User: The target is the bacterial S23 ribosomal protein, or possibly one domain of it. What site does the minibinder occupy?

Target sequence: MNYFKELKVWQKAIDLVTDTYLKSMTFPKEEIYGLTSQIRRSAVSVPSNIAEGCGRKSNKDFSNFLGIALGSAFEFETQLIICKNIDYINAIDFQKLEEEVHYIQNMIIKLQSTL

Starting binder: NEIEEEIKFLKAVLKMFEEALEVFRENGGGFSEKSVKSLEKLIKIIKKELKEFEEELREEEAAQ

Co-folded model of the target and the binder:
């Protein structure tokens, strides 16, 4: 059993990636290698680094990968704010995604504190 | 090149999404029914996009 898949933070990070992909489909085609690619990659990095950390033997290594995941979550939020400021995402969708990423950021921080 | 990097990325994302869907089907995981339906729709879309990028790469390579 891959225990990282049972972590709530990983499951929520998958939801974030799913929602980000679906919402970014409405972005202008000009952004396919720009903001669309950047925000999708930031979102994917979150659950990827959580999973990588779970495969490590020491709490120090696990915490380091959670730090990388947290950094990716902050990068995602920065890109999300940019997308809202240039009207790629309306206020309702922005609020939903921001709440999702904040929840994930807080879960990562809490998990790190236990290591 | 950008096409090759996007193909690599989409393959990794597809694998991650398929693994997530498997978790839901085995355990009733952390995904809501709405999230599962959205994920299934997204997997189908990504597979189509991947085919389109792979064809674009083959056309680019043939032109060289």
């Amino acid at each position: 059993m891959n225990y990282f898949k049972e972590l709530k933070v990983w499951q929520k990070a998958i939801d974030l990636v799913t929602d980000t992909y679906l919402k970014s489909m409405t972005f202008p085609k000009e952004e396919i290698y720009g903001l669309t690619s950047q925000i999708r990659r930031s979102a994917v990095s979150v659950p990827s680094n959580i999973a990588e950390g779970c495969g490590r033997k020491s709490n120090k290594d696990f915490s380091n990968f959670l730090g990388i995941a947290l950094g990716s979550a902050f990068e995602f939020e920065t890109q999300l704010i940019i997308c809202k400021n240039i009207d790629y995402i309306n206020a309702i969708d922005f609020q939903k995604l921001e709440e999702e990423v904040h929840y994930i950021q807080n879960m990562i921080i809490k998990l790190q504190s236990t290591l | 090149n950008e096409i090759e990097e996007e193909i690599k990325f989409l393959k990794a994302v597809l694998k991650m999404f398929e693994e997530a869907l498997e978790v839901f089907r085995e355990n009733g995981g952390g995904f809501s029914e709405k999230s599962v339906k959205s994920l299934e729709k997204l997997i189908k879309i990504i597979k189509k996009e991947l085919k389109e990028f792979e064809e674009e790469l083959r056309e680019e390579e043939a032109a060289q």

Reply: The site is mostly helical. The target offers hydrophobic side chains such as Ile14, Val17, Tyr21, Leu22 and Val44, alongside charged ones such as Lys5, Asp15, Arg40 and Arg41. The binder meets them with two helices and their connecting loop. All structures and binding effects here are computed, and none has been checked by experiment.

User: What does E2P do in the binder's first helix?

Reply: Predicted affinity stays about the same. Proline rests against the target's Tyr33 as glutamate does, suggesting that this contact needs no charge. The parent sequence, meaning the best design so far, is unchanged.

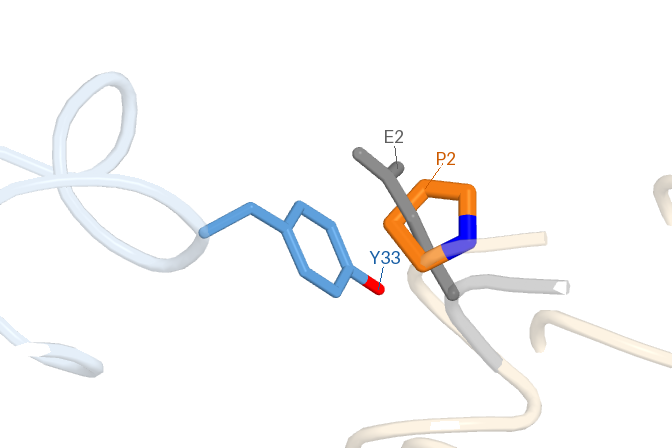
E2P beside target Tyr33, with the old side chain gray, the new one orange and target residues blue. The close-ups each come from a single predicted structure, whose polar contacts are dashed; the description keeps to bonds found in a majority of the models.

User: And G30Q, in the loop?

Reply: Computed binding holds level, so the swap is not kept. Binder Gly30 only grazes target Gln11, and glutamine finds no lasting partner.

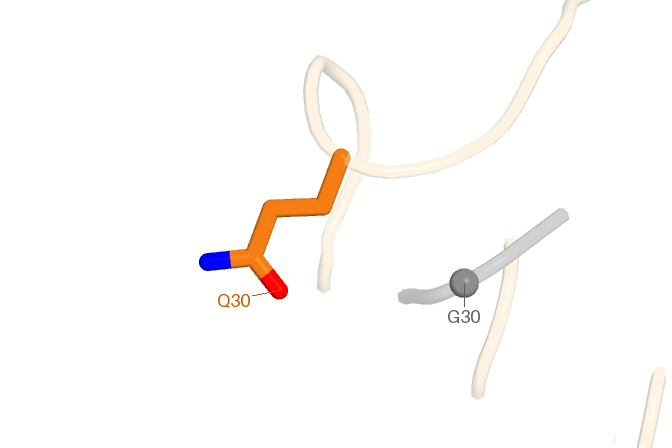
G30Q, with the old binder laid onto the new pose and no target residue near enough to draw.

User: What about G30N+S38G?

Reply: This variant leaves predicted affinity much as it was, and the parent stays. Binder Asn30 makes no stable contact. In the second helix, Ser38 brushes target Thr18 and Leu22, while glycine brushes only Thr18, so there seems little to lose.

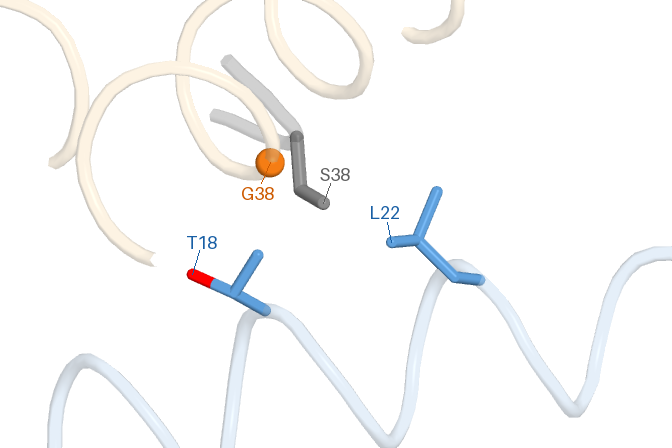
S38G with target Thr18 and Leu22.

User: How does L10M+L42R fare?

Reply: Predicted affinity falls, and the pair is dropped. In the parent, binder Leu10 just reaches target Tyr21, while Leu42 nestles against Thr18, Tyr21 and Leu22. The variant cannot be placed reliably, so its contacts are unknown. A charge on that largely hydrophobic patch is a plausible cause, but neither swap is isolated.

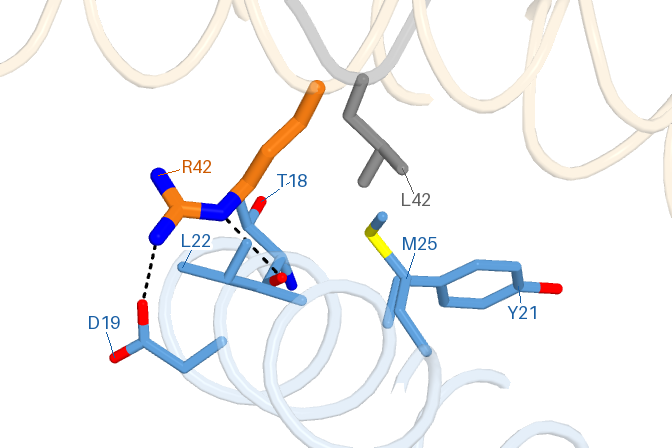
L42R among target Thr18, Asp19, Tyr21, Leu22 and Met25.

User: What happens with E19D?

Reply: There is no real change in computed binding. Binder Glu19, in the first helix, skims target Lys5, and the shorter aspartate makes a backbone hydrogen bond with it. Contacts elsewhere are both gained and lost, perhaps cancelling out. Glu19 stays.

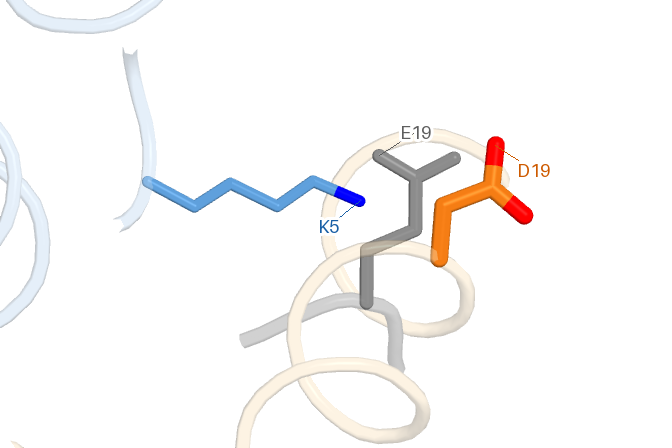
E19D next to target Lys5.

User: And F9Y+V13R?

Reply: Computed binding goes down sharply, and both swaps are discarded. Binder Phe9 lies against target Tyr21, Arg40, Arg41 and Val44, and binder Val13 shares Tyr21 and Val44. No trustworthy pose emerges for the variant. An added hydroxyl and a long, charged side chain may be hard to bury here, though their effects cannot be separated.

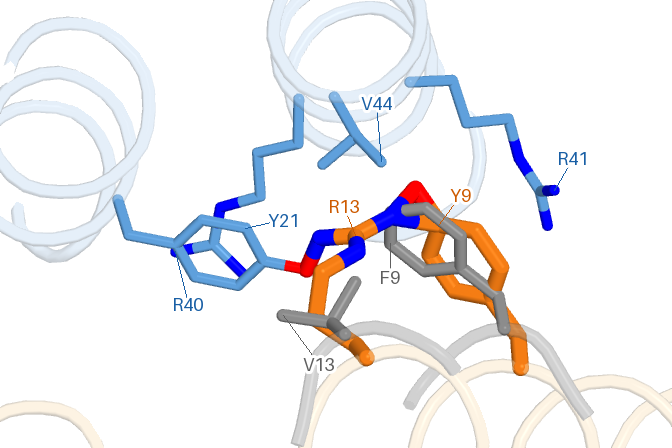
F9Y+V13R with target Tyr21, Arg40, Arg41 and Val44.

User: What does I45V do?

Reply: Predicted affinity is essentially unmoved. Both side chains reach target Met25 from the second helix, so the smaller one appears sufficient. The parent keeps Ile45.

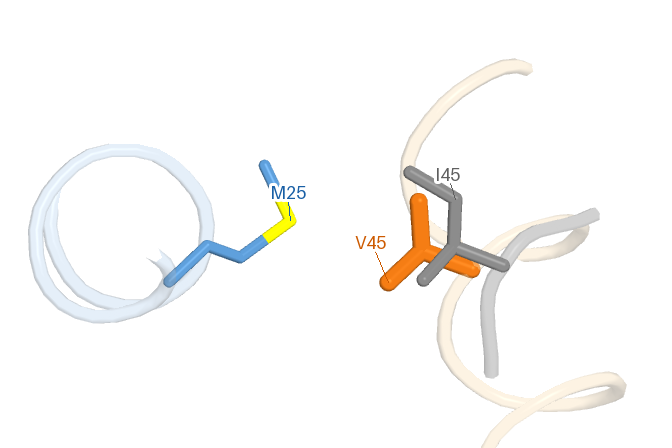
I45V beside target Met25.

User: How about L10F?

Reply: Predicted affinity falls, so Leu10 is retained. Leucine touches target Tyr21 only lightly, and the phenylalanine variant has no dependable pose. The rigid ring might crowd the interface or the binder's own helices, but no contacts confirm that.

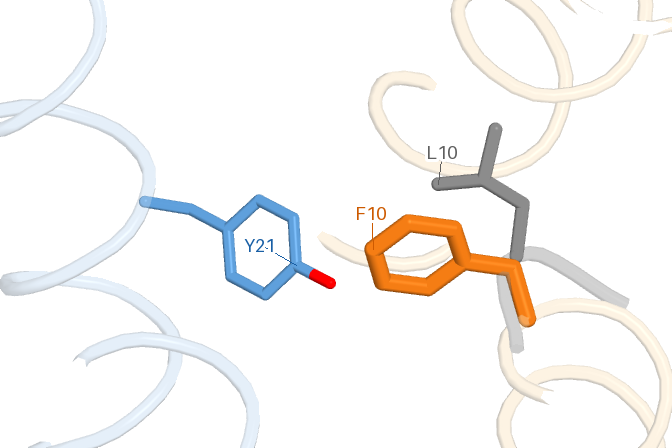
L10F near target Tyr21.

User: What comes of G30F?

Reply: Computed binding goes up. Where glycine hardly reaches target Gln11, Phe30 presses against Lys8 and Gln11 and makes backbone hydrogen bonds with Gln11 and Lys12. Binder Glu19 also settles against target Lys5. The ring probably covers the carbon-rich stems of these polar side chains in a way that glutamine and asparagine do not. G30F joins the parent sequence.

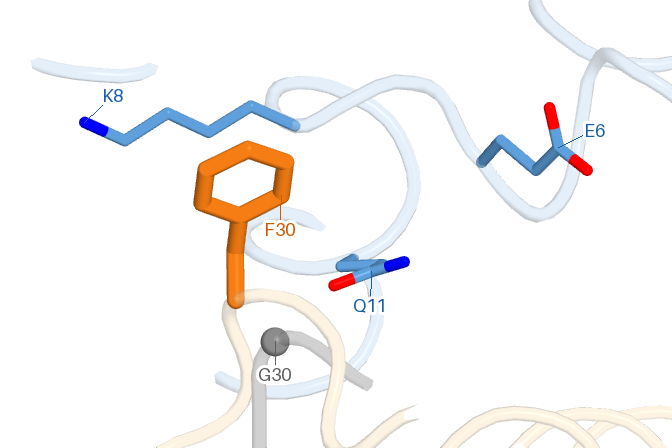
G30F with target Glu6, Lys8 and Gln11.

User: And E49D, in the second helix?

Reply: It lowers predicted affinity and is not kept. Binder Glu49 has no consistent partner in this parent, whereas aspartate forms a salt bridge with target Arg40. However, the pose shifts, separating binder Val13 from target Tyr21, Glu19 from Lys5, and Phe30 from Lys8. The lost packing seems to outweigh the new charge pair.

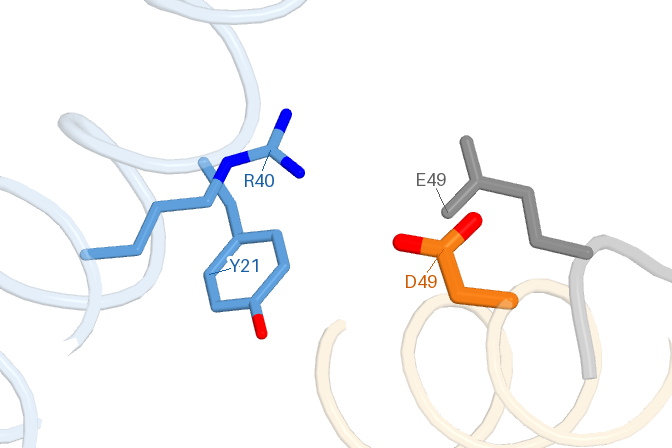
E49D with target Tyr21 and Arg40.

User: What about E22T?

Reply: Computed binding goes down, leaving the parent as it is. Binder Glu22, in the first helix, has only a glancing contact with target Lys5, and threonine has no steady partner. Losing a negative charge near that lysine may matter, but the contacts explain little.

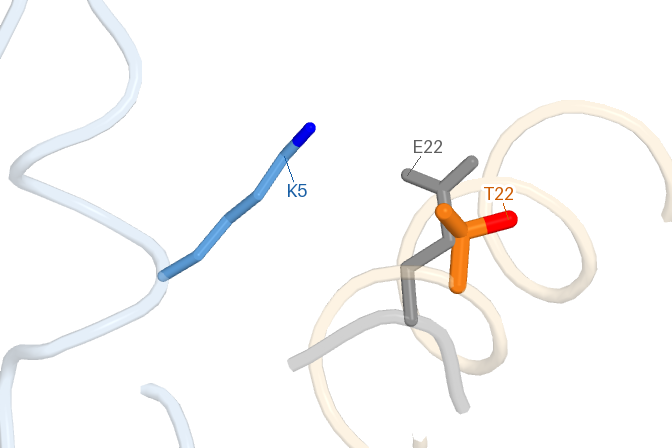
E22T near target Lys5.

User: How does E2V+F30H do?

Reply: Predicted affinity falls with this pair, and neither is adopted. Binder Val2 still leans on target Tyr33, but His30 loses the phenylalanine's contacts with Lys8, Gln11 and Lys12. Binder Ser35 also loses its hydrogen bond to target Asp15. The smaller, more polar ring is the likelier cause, although it is not tested alone.

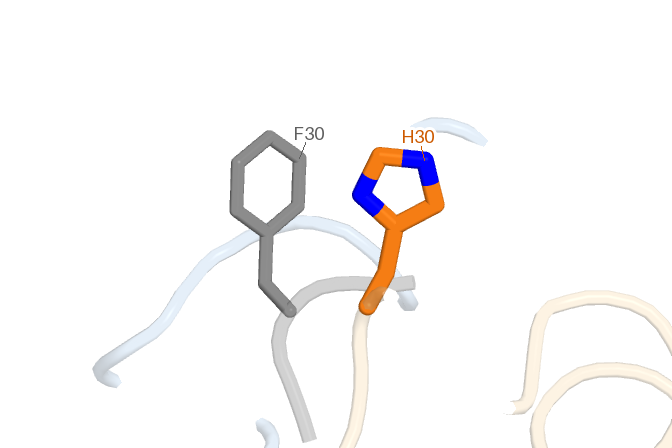
F30H, with the old binder overlaid on the new pose and no target residue within drawing range.

User: What does I3V+E6Y do?

Reply: Predicted affinity rises. Binder position 3 only brushes target Tyr33 either way. At position 6, glutamate's salt bridge with target Arg41 gives way to a tyrosine that lies against Ile32 and Tyr33 and hydrogen bonds to Arg40. Binder Glu49 also gains a hydrogen bond to target Tyr21, though binder Glu5 loses a backbone bond to Arg41 and Val13 parts from Tyr21. A ring with a polar tip plausibly suits this mixed surface, but the gain belongs to the pair. Both enter the parent sequence.

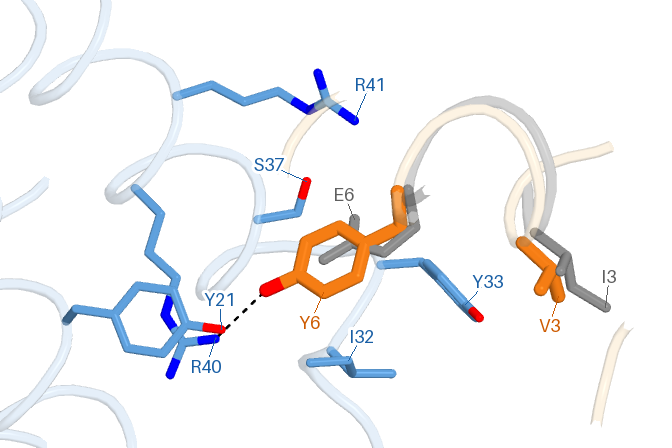
I3V+E6Y with target Tyr21, Ile32, Tyr33, Ser37, Arg40 and Arg41.

User: And S35T, early in the second helix?

Reply: Computed binding drops, so serine stays. Threonine preserves the hydrogen bond to target Asp15, but binder Phe30 loses its packing with Lys8 and its backbone bond with Gln11, and binder Glu19 no longer rests on Lys5. The extra methyl group may disturb the neighboring loop.

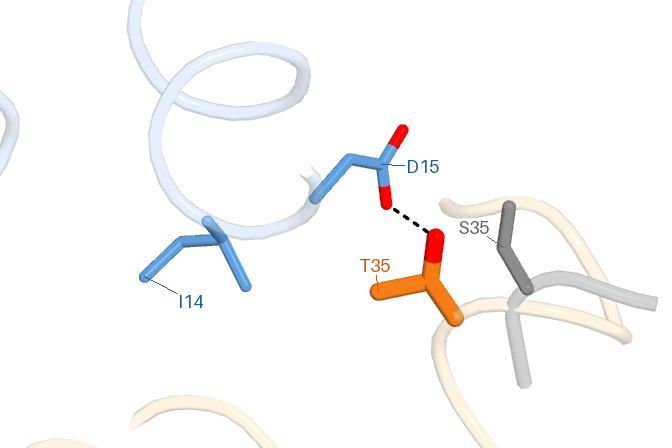
S35T beside target Ile14 and Asp15.

User: What happens with F17M?

Reply: Computed binding goes up, and Met17 is carried forward. From the first helix, methionine contacts target Ile14 and Val17 just as phenylalanine does, while binder Glu49 adds packing against target Tyr21. A flexible chain may fit more comfortably, though the local contacts do not show why.

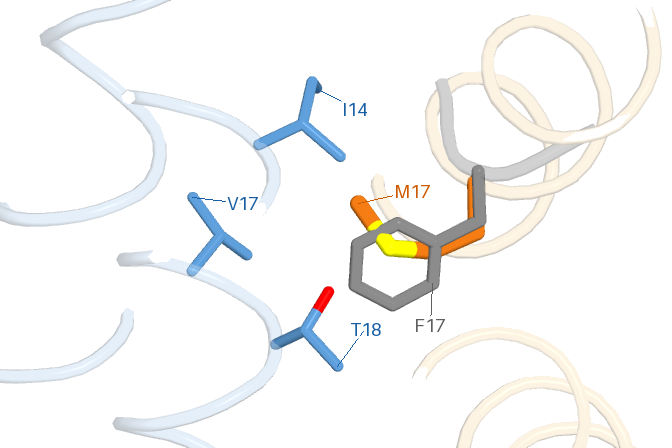
F17M with target Ile14, Val17 and Thr18.

User: How about K34R?

Reply: Predicted affinity remains about level. Binder Lys34, in the second helix, sits near the similarly charged target Lys96, while arginine has no settled contact. The swap preserves the positive charge, so it says little about repulsion. Lys34 is retained.

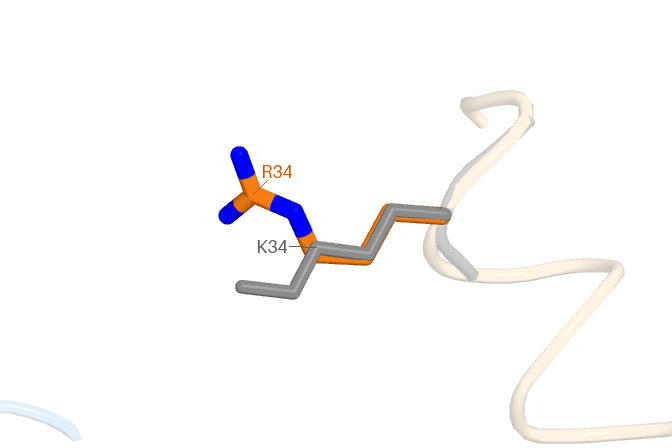
K34R, with no target residue close enough to draw.

User: And S35T+K41R?

Reply: Computed binding goes down, and the parent stands. Lysine and arginine at binder position 41 both lie against target Leu22, while Thr35 now only grazes Asp15. Binder Glu19 loses its packing and salt bridge with target Lys5, and Phe30 parts from Lys8, despite new first-helix contacts with target Val44 and Ser48. The losses resemble those of S35T alone, which points to threonine.

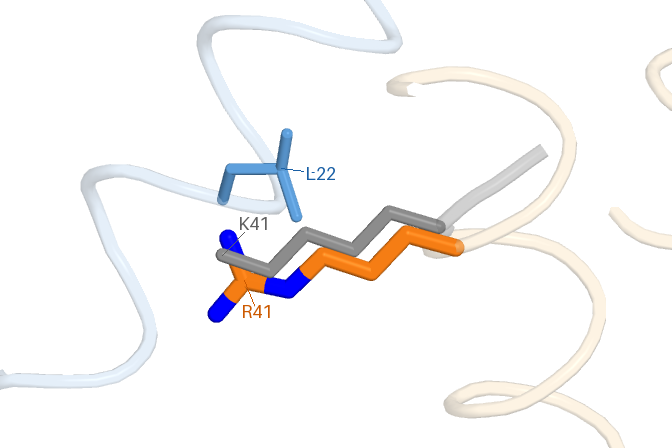
K41R beside target Leu22.

User: Which design comes out best overall?

Reply: The one carrying I3V+E6Y+F17M+G30F. Its predicted binding is far better than the starting design's, and its interface is modeled with confidence.

Final binder: NEVEEYIKFLKAVLKMMEEALEVFRENGGFFSEKSVKSLEKLIKIIKKELKEFEEELREEEAAQ

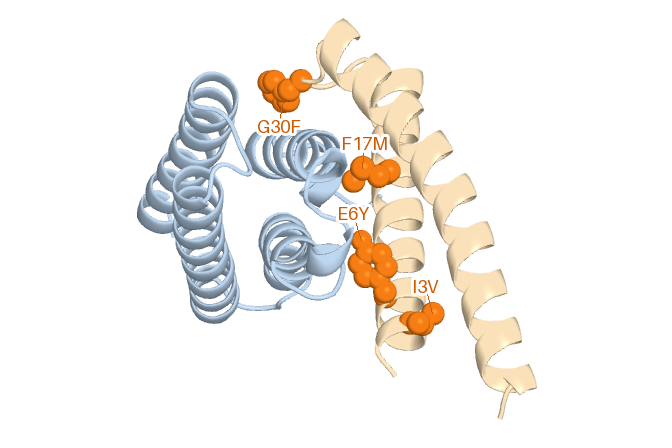
The whole final complex, with the target pale blue, the binder pale orange and side chains that differ from the start as orange spheres.

User: What does this target want from a binder?

Reply: The predictions favor a hydrophobic center with aromatic residues on either side. In the center, binder Phe9 covers target Arg40, Arg41 and Val44, while Met16, Met17 and Ala20 gather around target Ile14, with methionine preferred to phenylalanine at 17. Binder Leu10, Leu42, Ile45 and Ile46 cover the patch formed by target Tyr21, Leu22 and Met25, and valine also serves at 45.

On one side, the models favor phenylalanine at binder position 30 against target Lys8 and Gln11, a small serine at 35 bonding to Asp15, and acidic residues at 19 and 22 near Lys5. On the other, they favor binder Tyr6, introduced together with Val3, against target Ile32, Tyr33 and Arg40.

The predictions argue against phenylalanine at binder position 10 and threonine at 22 or 35. Paired swaps also cast doubt on arginine at 13 or 42 and histidine at 30. Aspartate at 49 is disfavored too, suggesting that a new salt bridge is a poor trade when it costs packing elsewhere.